The target is a CutA homolog protein from Passerellidae, and the sequence used here may be just one domain of it: MEGTAGTAGTAGTAGTAGTAGTAAGGGCGSGNGTAGGDRGDTAGDSAGDTGELSAAFVTCPNLSVATELARSLVQRRLAACVNVIPGVTSVYTWQGKLEEDSEVLLMIKTRSSRVPALSDFVRSHHPYEVPEVVALPVAQGNPPYLRWVRDSVPP
The starting binder is a 66-residue minibinder: QEEESEESREIADMIRMLLIYLILMLKDEGGKDSPRHRRAIASIIRKIYRLLRMLSPEEIRRIFRQ

The binder sits on a surface with two characters. One part is mostly greasy and slightly polar: Ser64, Val65, Glu68, Leu69 and Ser72 on one target helix, Phe121 and His125 on another, and the loop running from His126 to Val130. The other part is a strand region with Tyr92 and Trp94 beside an acidic run, Glu99 to Glu103. In the starting model, the binder's helix 1 (Met14 to Met25) lies against the target helices, its loop (Asp28, Ser34) reaches Asn62 and Asp101, and its helix 2 (Arg36 to Arg50) covers the strands and the 126 to 130 loop. All the structures, and all the shifts in binding described below, come out of computation; nobody has measured them. Each round is judged against the best design so far, which I'll call the template.

Round 1 is Ile44 to Leu. Ile44 is on the binder's helix 2 and rests against the target's Pro127. The effect of this substitution on predicted binding, judged against the starting design, is an improvement. Leu44 still sits on Pro127, so the list of contacts doesn't explain the gain. The two side chains are equally greasy and differ only in where they branch, so a slightly better fit is a reasonable guess. Leu44 is now in the template.

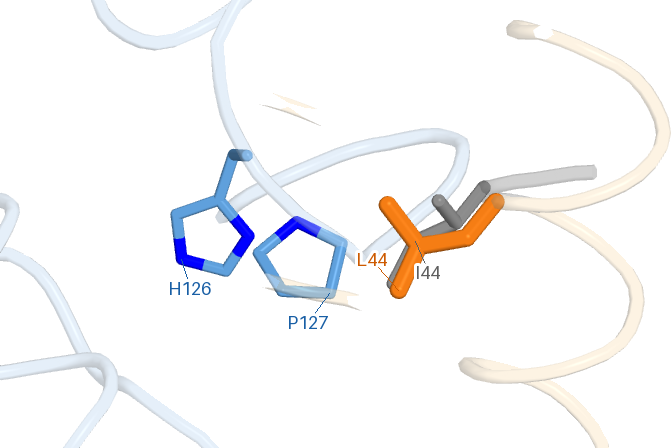
Close-up of Ile44 to Leu, with the old side chain in gray, the new one in orange and the target's His126 and Pro127 in blue. Throughout, dashed lines are the polar contacts of just the one model drawn; the description keeps to bonds found in a majority of the models.

Round 2 pairs Glu4 to Asp with Tyr21 to Ala. Glu4 has no lasting contact with the target. Tyr21, in the middle of helix 1, lies on the target's Val65, His125 and Pro127, and its side chain hydrogen-bonds to the backbone of His125. Bearing both substitutions, the binder is predicted to bind the target with about unchanged strength. Ala21 keeps only faint contact with Val65 and Pro127, while the binder's Ile20 picks up contact with Glu68. The tyrosine's contacts apparently add up to little net benefit in this context. The template stays as it was.

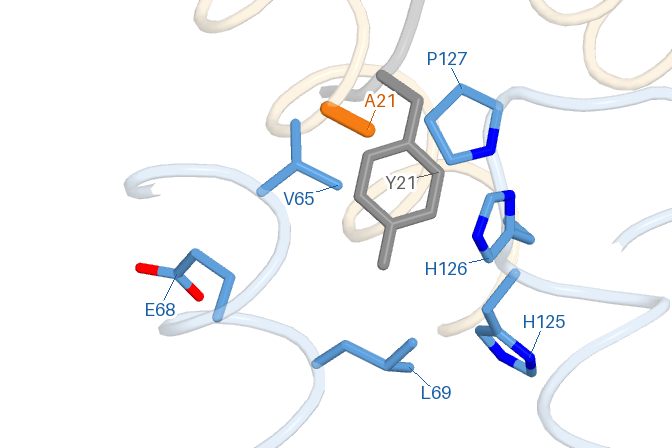
Close-up of Tyr21 to Ala, with the target's Val65, Glu68, Leu69, His125, His126 and Pro127.

Round 3 is Arg39 to Glu, alone. Arg39, on helix 2, hydrogen-bonds to the target's Tyr92, lies along Trp94 and forms a salt bridge with Glu99. As far as predicted binding goes, this substitution is detrimental. Glu39 still touches Trp94, but the hydrogen bond and salt bridge are gone. The binder's Pro35 gains contact with Trp94 and Glu99, and Arg36 loses its packing against Asp101. The likely reason is charge: a negative side chain now faces an acidic patch. Arg39 stays.

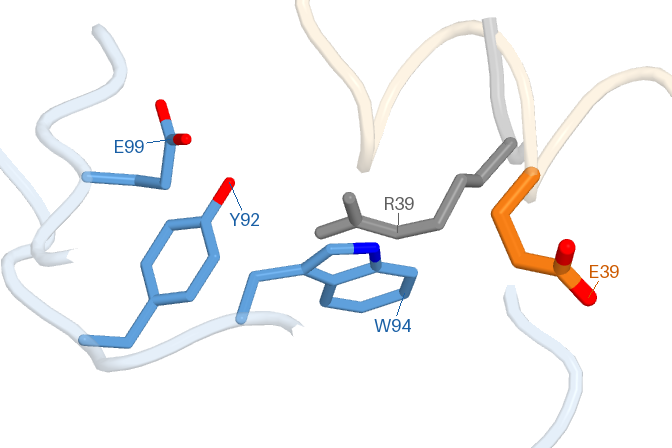
Close-up of Arg39 to Glu, with the target's Tyr92, Trp94 and Glu99.

Round 4 combines Arg36 to Phe and Arg46 to Lys. Arg36 opens helix 2, touching the target's Tyr92, Asp101 and Tyr128 and pairing with Glu103. Arg46, further along, forms a salt bridge with Glu129. Binding verdict for the pair, as modelled: much worsened. The model can't place either new side chain reliably, so no new contacts can be read. Phe36 can't pair with an acid, which may hurt, but Lys46 keeps its positive charge, and the pair can't be split. The template is unchanged.

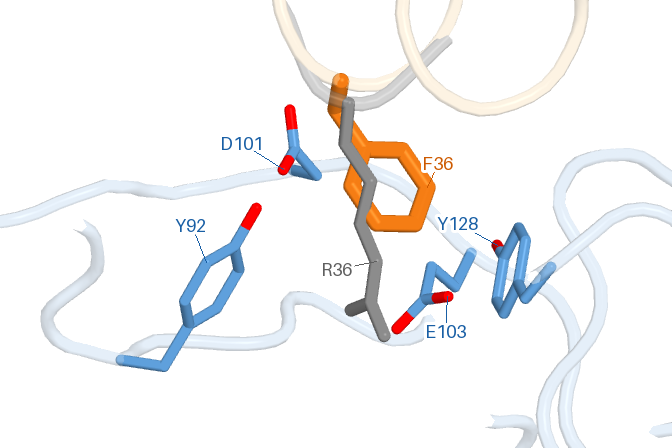
Close-up of Arg36 to Phe, with the target's Tyr92, Asp101, Glu103 and Tyr128.

Round 5 makes three substitutions: Leu18 to Ala, Arg39 to Ala and Arg50 to Met. Leu18 sits against the target's His125, Arg39 has the Tyr92, Trp94 and Glu99 contacts described above, and Arg50 pairs with Glu129. Re: this trio on the binder, it is predicted to hold the target more loosely. The new side chains have no dependable placement. Together the changes remove two positive charges that face acids and trim one greasy side chain, any of which could contribute. None is carried forward.

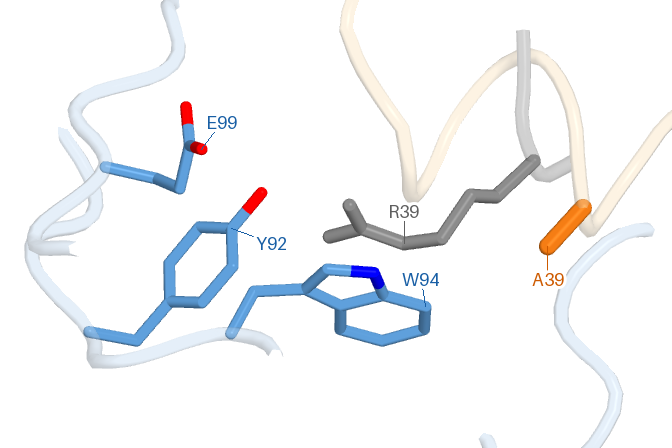
Close-up of Arg39 to Ala, with the target's Tyr92, Trp94 and Glu99.

Round 6 is Tyr21 to Ile, Arg39 to Met and Ala40 to Gln. Tyr21 and Arg39 are as before; Ala40 is a small helix 2 residue tucked against the target's Pro127 and Tyr128. The effect of this set on computed binding, judged against the template, is a large reduction. Again the modelled positions are too uncertain to interpret. Met39 is about as long as arginine but has no charge, and Gln40 is bulkier and more polar than alanine, so both are suspects. The template stands.

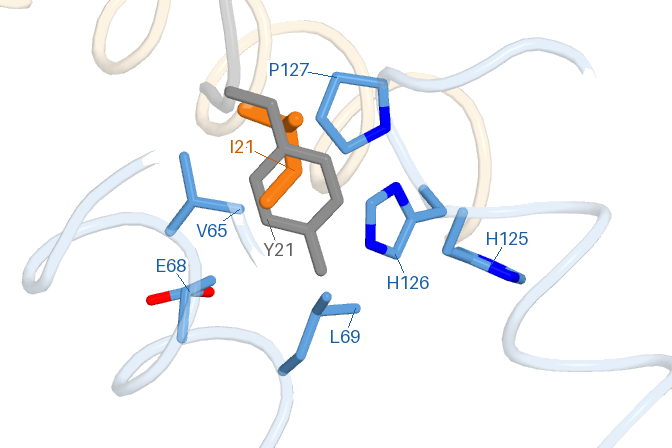
Close-up of Tyr21 to Ile, with the target's Val65, Glu68, Leu69, His125, His126 and Pro127.

Round 7 is Arg39 to Met with Leu44 to Val. The first takes away the arginine that meets Tyr92, Trp94 and Glu99; the second shortens the side chain on Pro127. Bearing both, the binder is predicted to bind the target far less strongly. There is no trustworthy pose to say what replaces the old contacts. Losing the charge opposite Glu99 is a plausible cause, and the smaller Val44 may add to it, but the round can't apportion blame. Both positions stay as they are in the template.

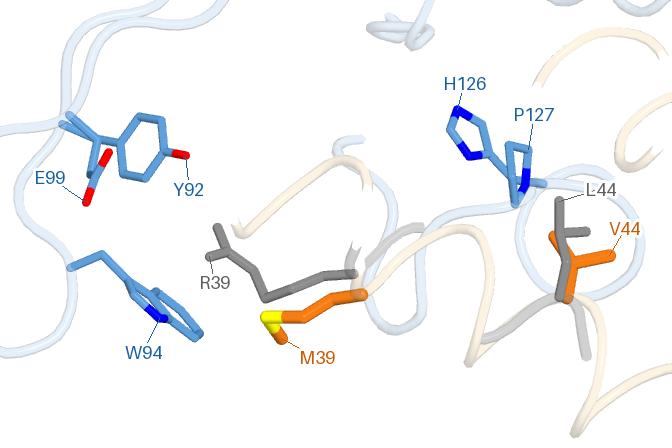
Close-up of Arg39 to Met and Leu44 to Val, with the target's Tyr92, Trp94, Glu99, His126 and Pro127.

Round 8 is Arg36 to Ala with Arg50 to Met. Each arginine pairs with an acid on the target, Arg36 with Glu103 and Arg50 with Glu129, and Arg36 also touches Tyr92, Asp101 and Tyr128. As far as predicted binding goes, the pair is neutral. Ala36 makes only slight contact with Tyr92, Glu99 and Asp101, Met50 holds on to nothing steadily, and Ile20 gains contact with Glu68. Both salt bridges look dispensable here, perhaps because charges at a water-exposed edge often add little. The template keeps both arginines.

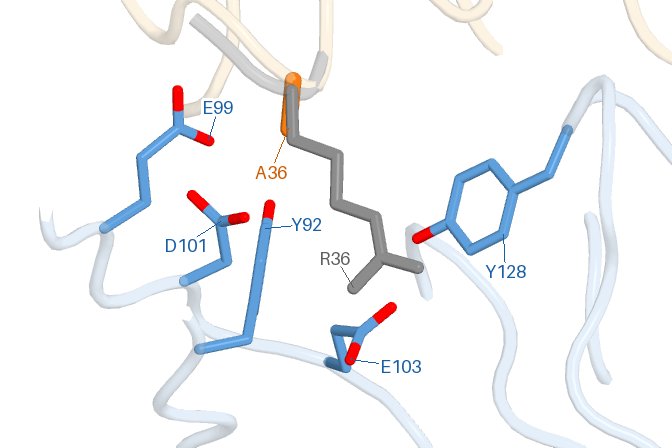
Close-up of Arg36 to Ala, with the target's Tyr92, Glu99, Asp101, Glu103 and Tyr128.

Round 9 is Leu24 to Ile, Ser34 to Gly and Leu44 to Ile. Leu24, on helix 1, lies on the target's Ser64 and Val65; Ser34, in the loop, hydrogen-bonds to Asp101; Leu44 meets Pro127. Binding verdict for the three, by prediction: worsened. The new side chains aren't placed with any certainty. One piece is familiar, since Leu44 to Ile simply undoes round 1. Gly34 also has no side chain to offer Asp101. How much each matters is open, and none is kept.

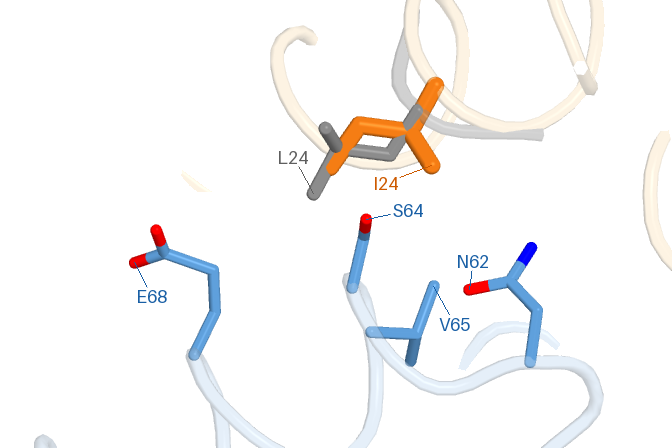
Close-up of Leu24 to Ile, with the target's Asn62, Ser64, Val65 and Glu68.

Round 10 is Tyr21 to Asn, Leu24 to Trp and Ala40 to Trp. The old residues cover Val65, His125 and Pro127 (Tyr21), Ser64 and Val65 (Leu24), and Pro127 and Tyr128 (Ala40). Re: this trio on the binder, the model expects it to bind the target much more loosely. No new contacts can be trusted. Trp40 is the biggest change in size, replacing a small side chain in close contact with the target, so crowding is a fair suspicion, though not a proven one. The template is untouched.

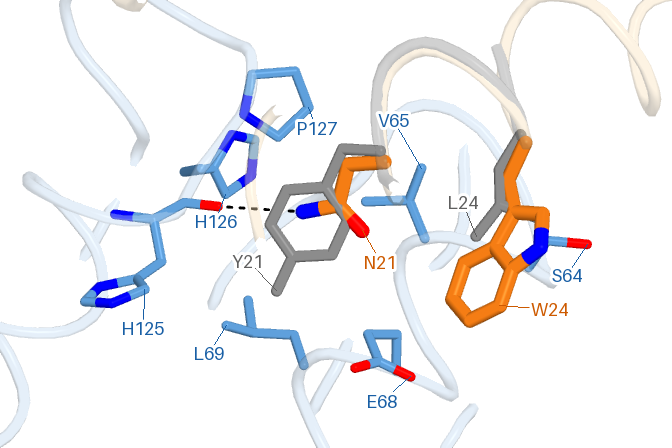
Close-up of Tyr21 to Asn and Leu24 to Trp, with the target's Ser64, Val65, Glu68, Leu69, His125, His126 and Pro127.

Round 11 is a single substitution, Asp28 to Asn. Asp28 sits in the loop after helix 1, where it touches and hydrogen-bonds to the target's Asn62. The effect on predicted binding, judged against the template, is a reduction. Asn28 has no lasting contact with the target, and Ser34 loses its hydrogen bond to Asp101. Asparagine is nearly the same size as aspartate, so the missing negative charge is the likeliest cause. Asp28 stays.

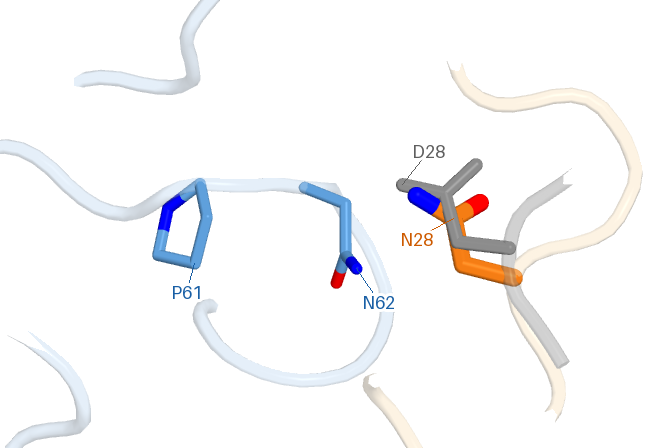
Close-up of Asp28 to Asn, with the target's Pro61 and Asn62.

Round 12 is Tyr21 to Lys, Ala40 to Gln and Leu44 to Met. All three old residues touch Pro127; Tyr21 also reaches Val65 and His125, and Ala40 reaches Tyr128. Bearing this set, the binder is predicted to bind the target far less strongly. The poses are too unsure to describe. Lys21 would put a charged side chain where a mostly greasy one lay against Val65 and Pro127, which is a likely but unisolated cost. Nothing carries over.

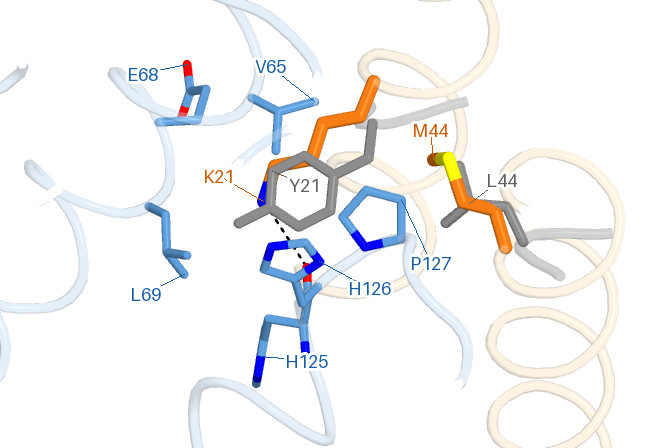
Close-up of Tyr21 to Lys and Leu44 to Met, with the target's Val65, Glu68, Leu69, His125, His126 and Pro127.

Round 13 is Tyr21 to Asn, Arg36 to Ile and Ala40 to Met. Tyr21 and Ala40 cover the Pro127 area, and Arg36 spans Tyr92, Asp101 and Tyr128 with its salt bridge to Glu103. As far as computed binding goes, the combination is strongly detrimental. None of the three gets a believable position. Ile36 puts a greasy side chain among acids and Met40 enlarges a small one; either could hurt. The template holds.

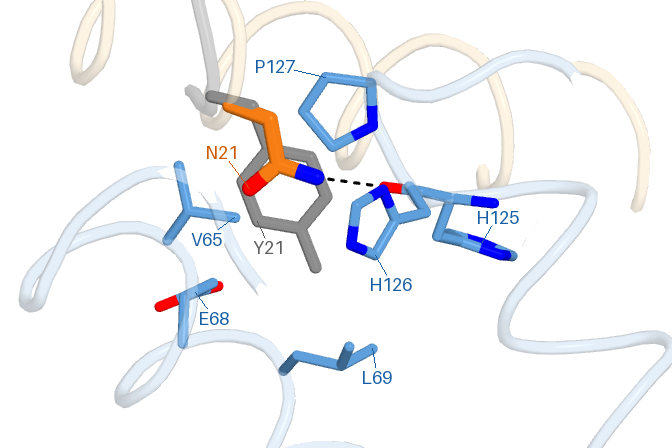
Close-up of Tyr21 to Asn, with the target's Val65, Glu68, Leu69, His125, His126 and Pro127.

Round 14 is Lys47 to Gly, alone. The side chain of Lys47, on helix 2, hydrogen-bonds to the target's backbone at His126 and Tyr128. Binding verdict, as predicted: worsened. The pose around Gly47 is unreliable, but glycine has no side chain, so it can't make those bonds, and it also tends to loosen a helix. Either effect fits. Lys47 stays.

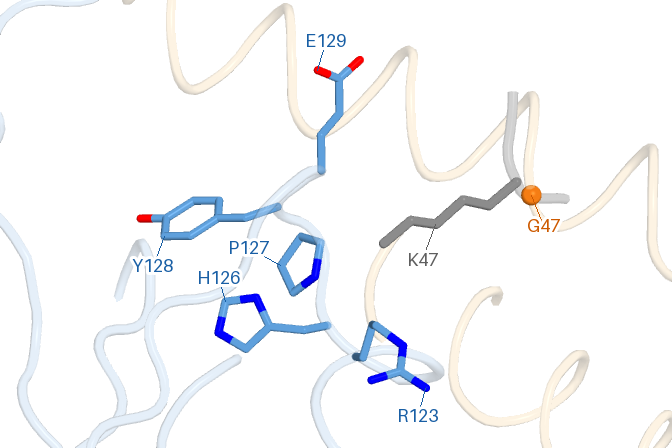
Close-up of Lys47 to Gly, with the target's Arg123, His126, Pro127, Tyr128 and Glu129.

Round 15 is Met14 to Gln with Leu24 to Tyr, both on helix 1. Met14 touches the target's His125, and Leu24 lies on Ser64 and Val65. Re: this pair on the binder, it is predicted to bind the target more tightly. Gln14 keeps His125 and adds a side-chain hydrogen bond to the backbone of Ser124. Tyr24 keeps its two neighbors and adds Glu68. Nearby, Met17 reaches Leu69 and Tyr21 reaches His126, while Met25 loses Val65 and Arg50 loses its salt bridge with Glu129. Extra reach plus some polarity suits this mixed surface, though the two can't be separated. Both join the template.

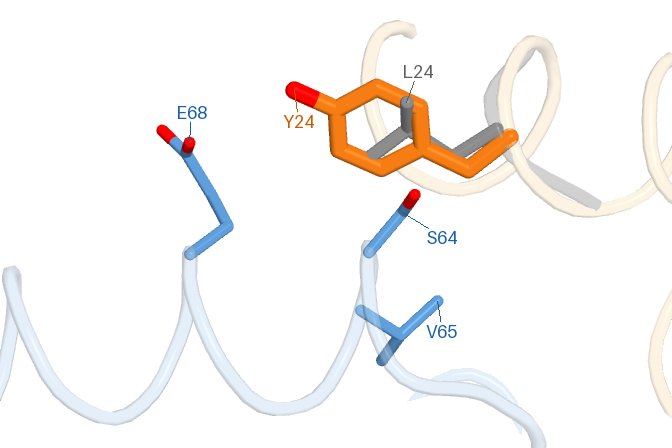
Close-up of Leu24 to Tyr, with the target's Ser64, Val65 and Glu68.

Round 16 is Tyr21 to Phe, alone. In the current template Tyr21 touches Val65, Glu68, His125, His126 and Pro127, and its side chain hydrogen-bonds to the backbone of His125. The effect on predicted binding, judged against the template, is an improvement. Phe21 gives up that hydrogen bond and the His126 contact, keeps the rest and adds Leu69; Lys47 gains a hydrogen bond to the backbone of Arg123. The aromatic ring survives without its hydroxyl, which suggests the polar group isn't worth its cost in this greasy spot. Phe21 is carried forward.

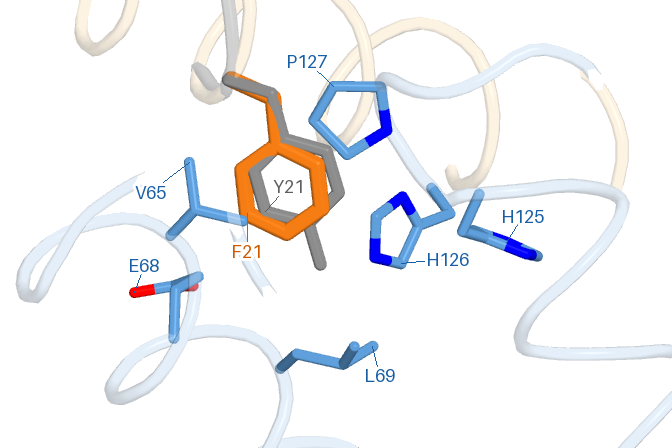
Close-up of Tyr21 to Phe, with the target's Val65, Glu68, Leu69, His125, His126 and Pro127.

Round 17 is Ile20 to Arg, Ser34 to Asn and Arg38 to Pro. Ile20, on helix 1, and Arg38, near the start of helix 2, have no lasting contact with the target, while Ser34 hydrogen-bonds to Asp101. Bearing all three, the binder is predicted to bind the target more strongly. Arg20 now touches Glu68 and forms a salt bridge with it. Asn34 rests on Asp101, and its side chain hydrogen-bonds to the backbone of Ser102. Pro38 still touches nothing. Tyr24 gains a hydrogen bond to Glu68, and Arg36 gains one from its own backbone to Asp101, while Phe21 loses Leu69 and Arg39 loses its hydrogen bond to Tyr92. Opposite charges at Arg20 and Glu68 are the most obvious gain, but the credit is shared. All three enter the template.

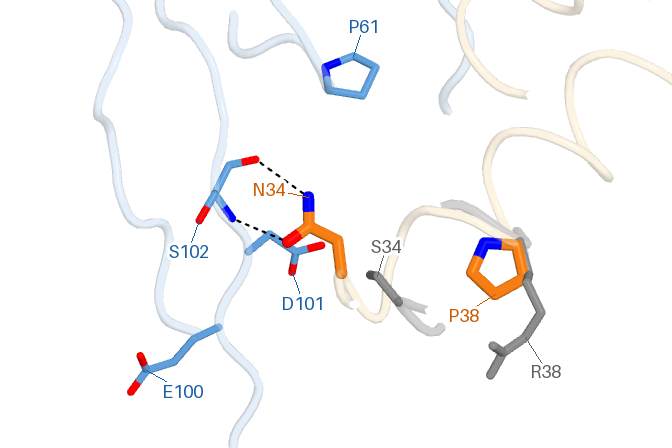
Close-up of Ser34 to Asn and Arg38 to Pro, with the target's Pro61, Glu100, Asp101 and Ser102.

Round 18 is Phe21 to Tyr with Leu44 to Gln. Phe21 covers Val65, Glu68, His125 and Pro127, and Leu44 sits on Pro127. As far as predicted binding goes, the pair is strongly detrimental. Tyr21 keeps all of Phe21's contacts and adds a side-chain hydrogen bond to the backbone of Leu69, and Gln44 still touches Pro127. Elsewhere, Met17 loses Glu68, and Arg36 loses its packing on Tyr92 and Asp101. A polar side chain on a greasy proline is a poorer match, but the contacts don't really account for so large a drop. The template stays put.

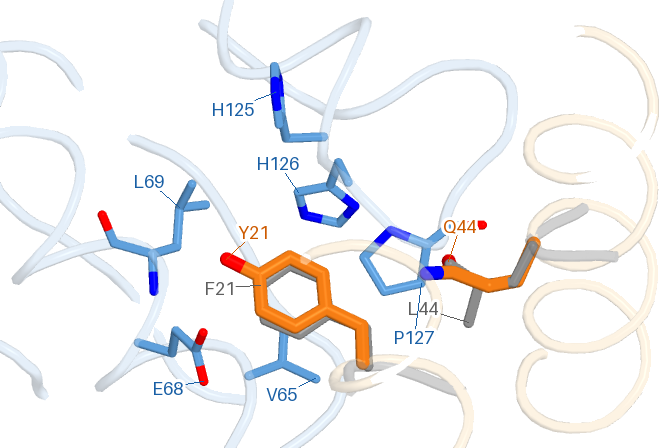
Close-up of Phe21 to Tyr and Leu44 to Gln, with the target's Val65, Glu68, Leu69, His125, His126 and Pro127.

Round 19 is Met17 to Tyr, Ser43 to Trp and Lys47 to Leu. Met17 touches Glu68, Leu69, Phe121 and His125. Ser43 rests on Glu129 and hydrogen-bonds to it and to the backbone of Pro127 and Glu129. Lys47 hydrogen-bonds to the backbone of Arg123, His126 and Tyr128. Binding verdict for the trio, as modelled: much worsened. Tyr17 trades Leu69 for Ser72, with a hydrogen bond there. Trp43 touches Pro127, Tyr128 and Glu129 but keeps only one hydrogen bond, to the backbone of Tyr128. Leu47 holds nothing, and Arg36 loses its backbone bond to Asp101. Leucine can't hydrogen-bond through its side chain, so losing Lys47's bonds is a likely part of the damage. None is adopted.

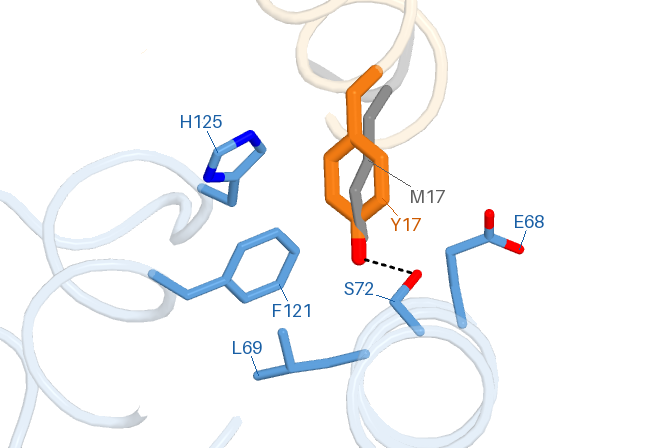
Close-up of Met17 to Tyr, with the target's Glu68, Leu69, Ser72, Phe121 and His125.

That leaves the template from round 17 as the overall best, predicted to bind far better than the starting design. It carries Met14 to Gln, Ile20 to Arg, Tyr21 to Phe, Leu24 to Tyr, Ser34 to Asn, Arg38 to Pro and Ile44 to Leu: QEEESEESREIADQIRMLLRFLIYMLKDEGGKDNPRHPRAIASLIRKIYRLLRMLSPEEIRRIFRQ

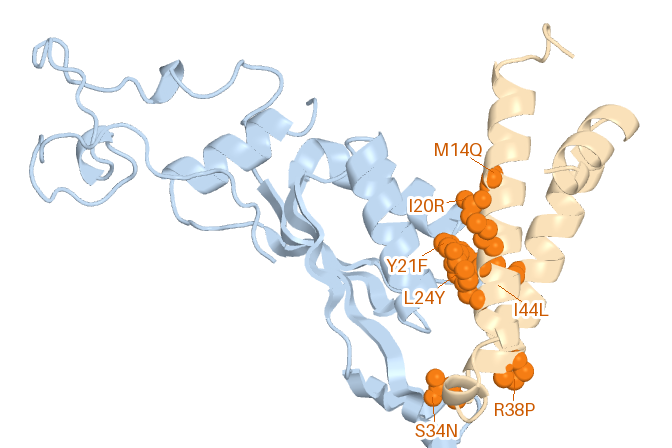
The whole final complex, with the target in pale blue, the binder in pale orange and the side chains that differ from the start as orange spheres.

So what does this target seem to want? On helix 1, the predictions favor an aromatic, hydroxyl-free side chain at 21, against Val65 and Pro127. Alanine there looks tolerable, while Ile, Asn and Lys appear only in sets that do badly. Around it, they favor Tyr at 24, Gln at 14 and Arg at 20 facing Glu68, all three with the caveat that they arrived in company.

In the loop, keep Asp28, whose charge seems to matter even beside a neutral asparagine. Asn34 looks good, though it was never tested by itself.

On helix 2, position 39 wants a positive charge opposite Glu99: Glu alone is worse, and Ala and Met fare badly in combinations. Lys47 is worth protecting for its hydrogen bonds to the target's backbone. Position 44 favors Leu on Pro127, with Ile the weaker choice and Val, Met and Gln seen only in losing sets. Position 40 is probably best kept small, since every set that enlarges it does much worse, but no round isolates it. Arg36 and Arg50 look more negotiable, as losing both at once costs little, though Phe or Ile at 36 turns up only in poor company.

In short, the predictions favor greasy or aromatic side chains over Val65 and Pro127, positive charge toward Glu68 and Glu99, and hydrogen bonds to the exposed backbone of the 123 to 129 stretch. They argue against negative charge near the acidic strands, and more tentatively against bulk at position 40.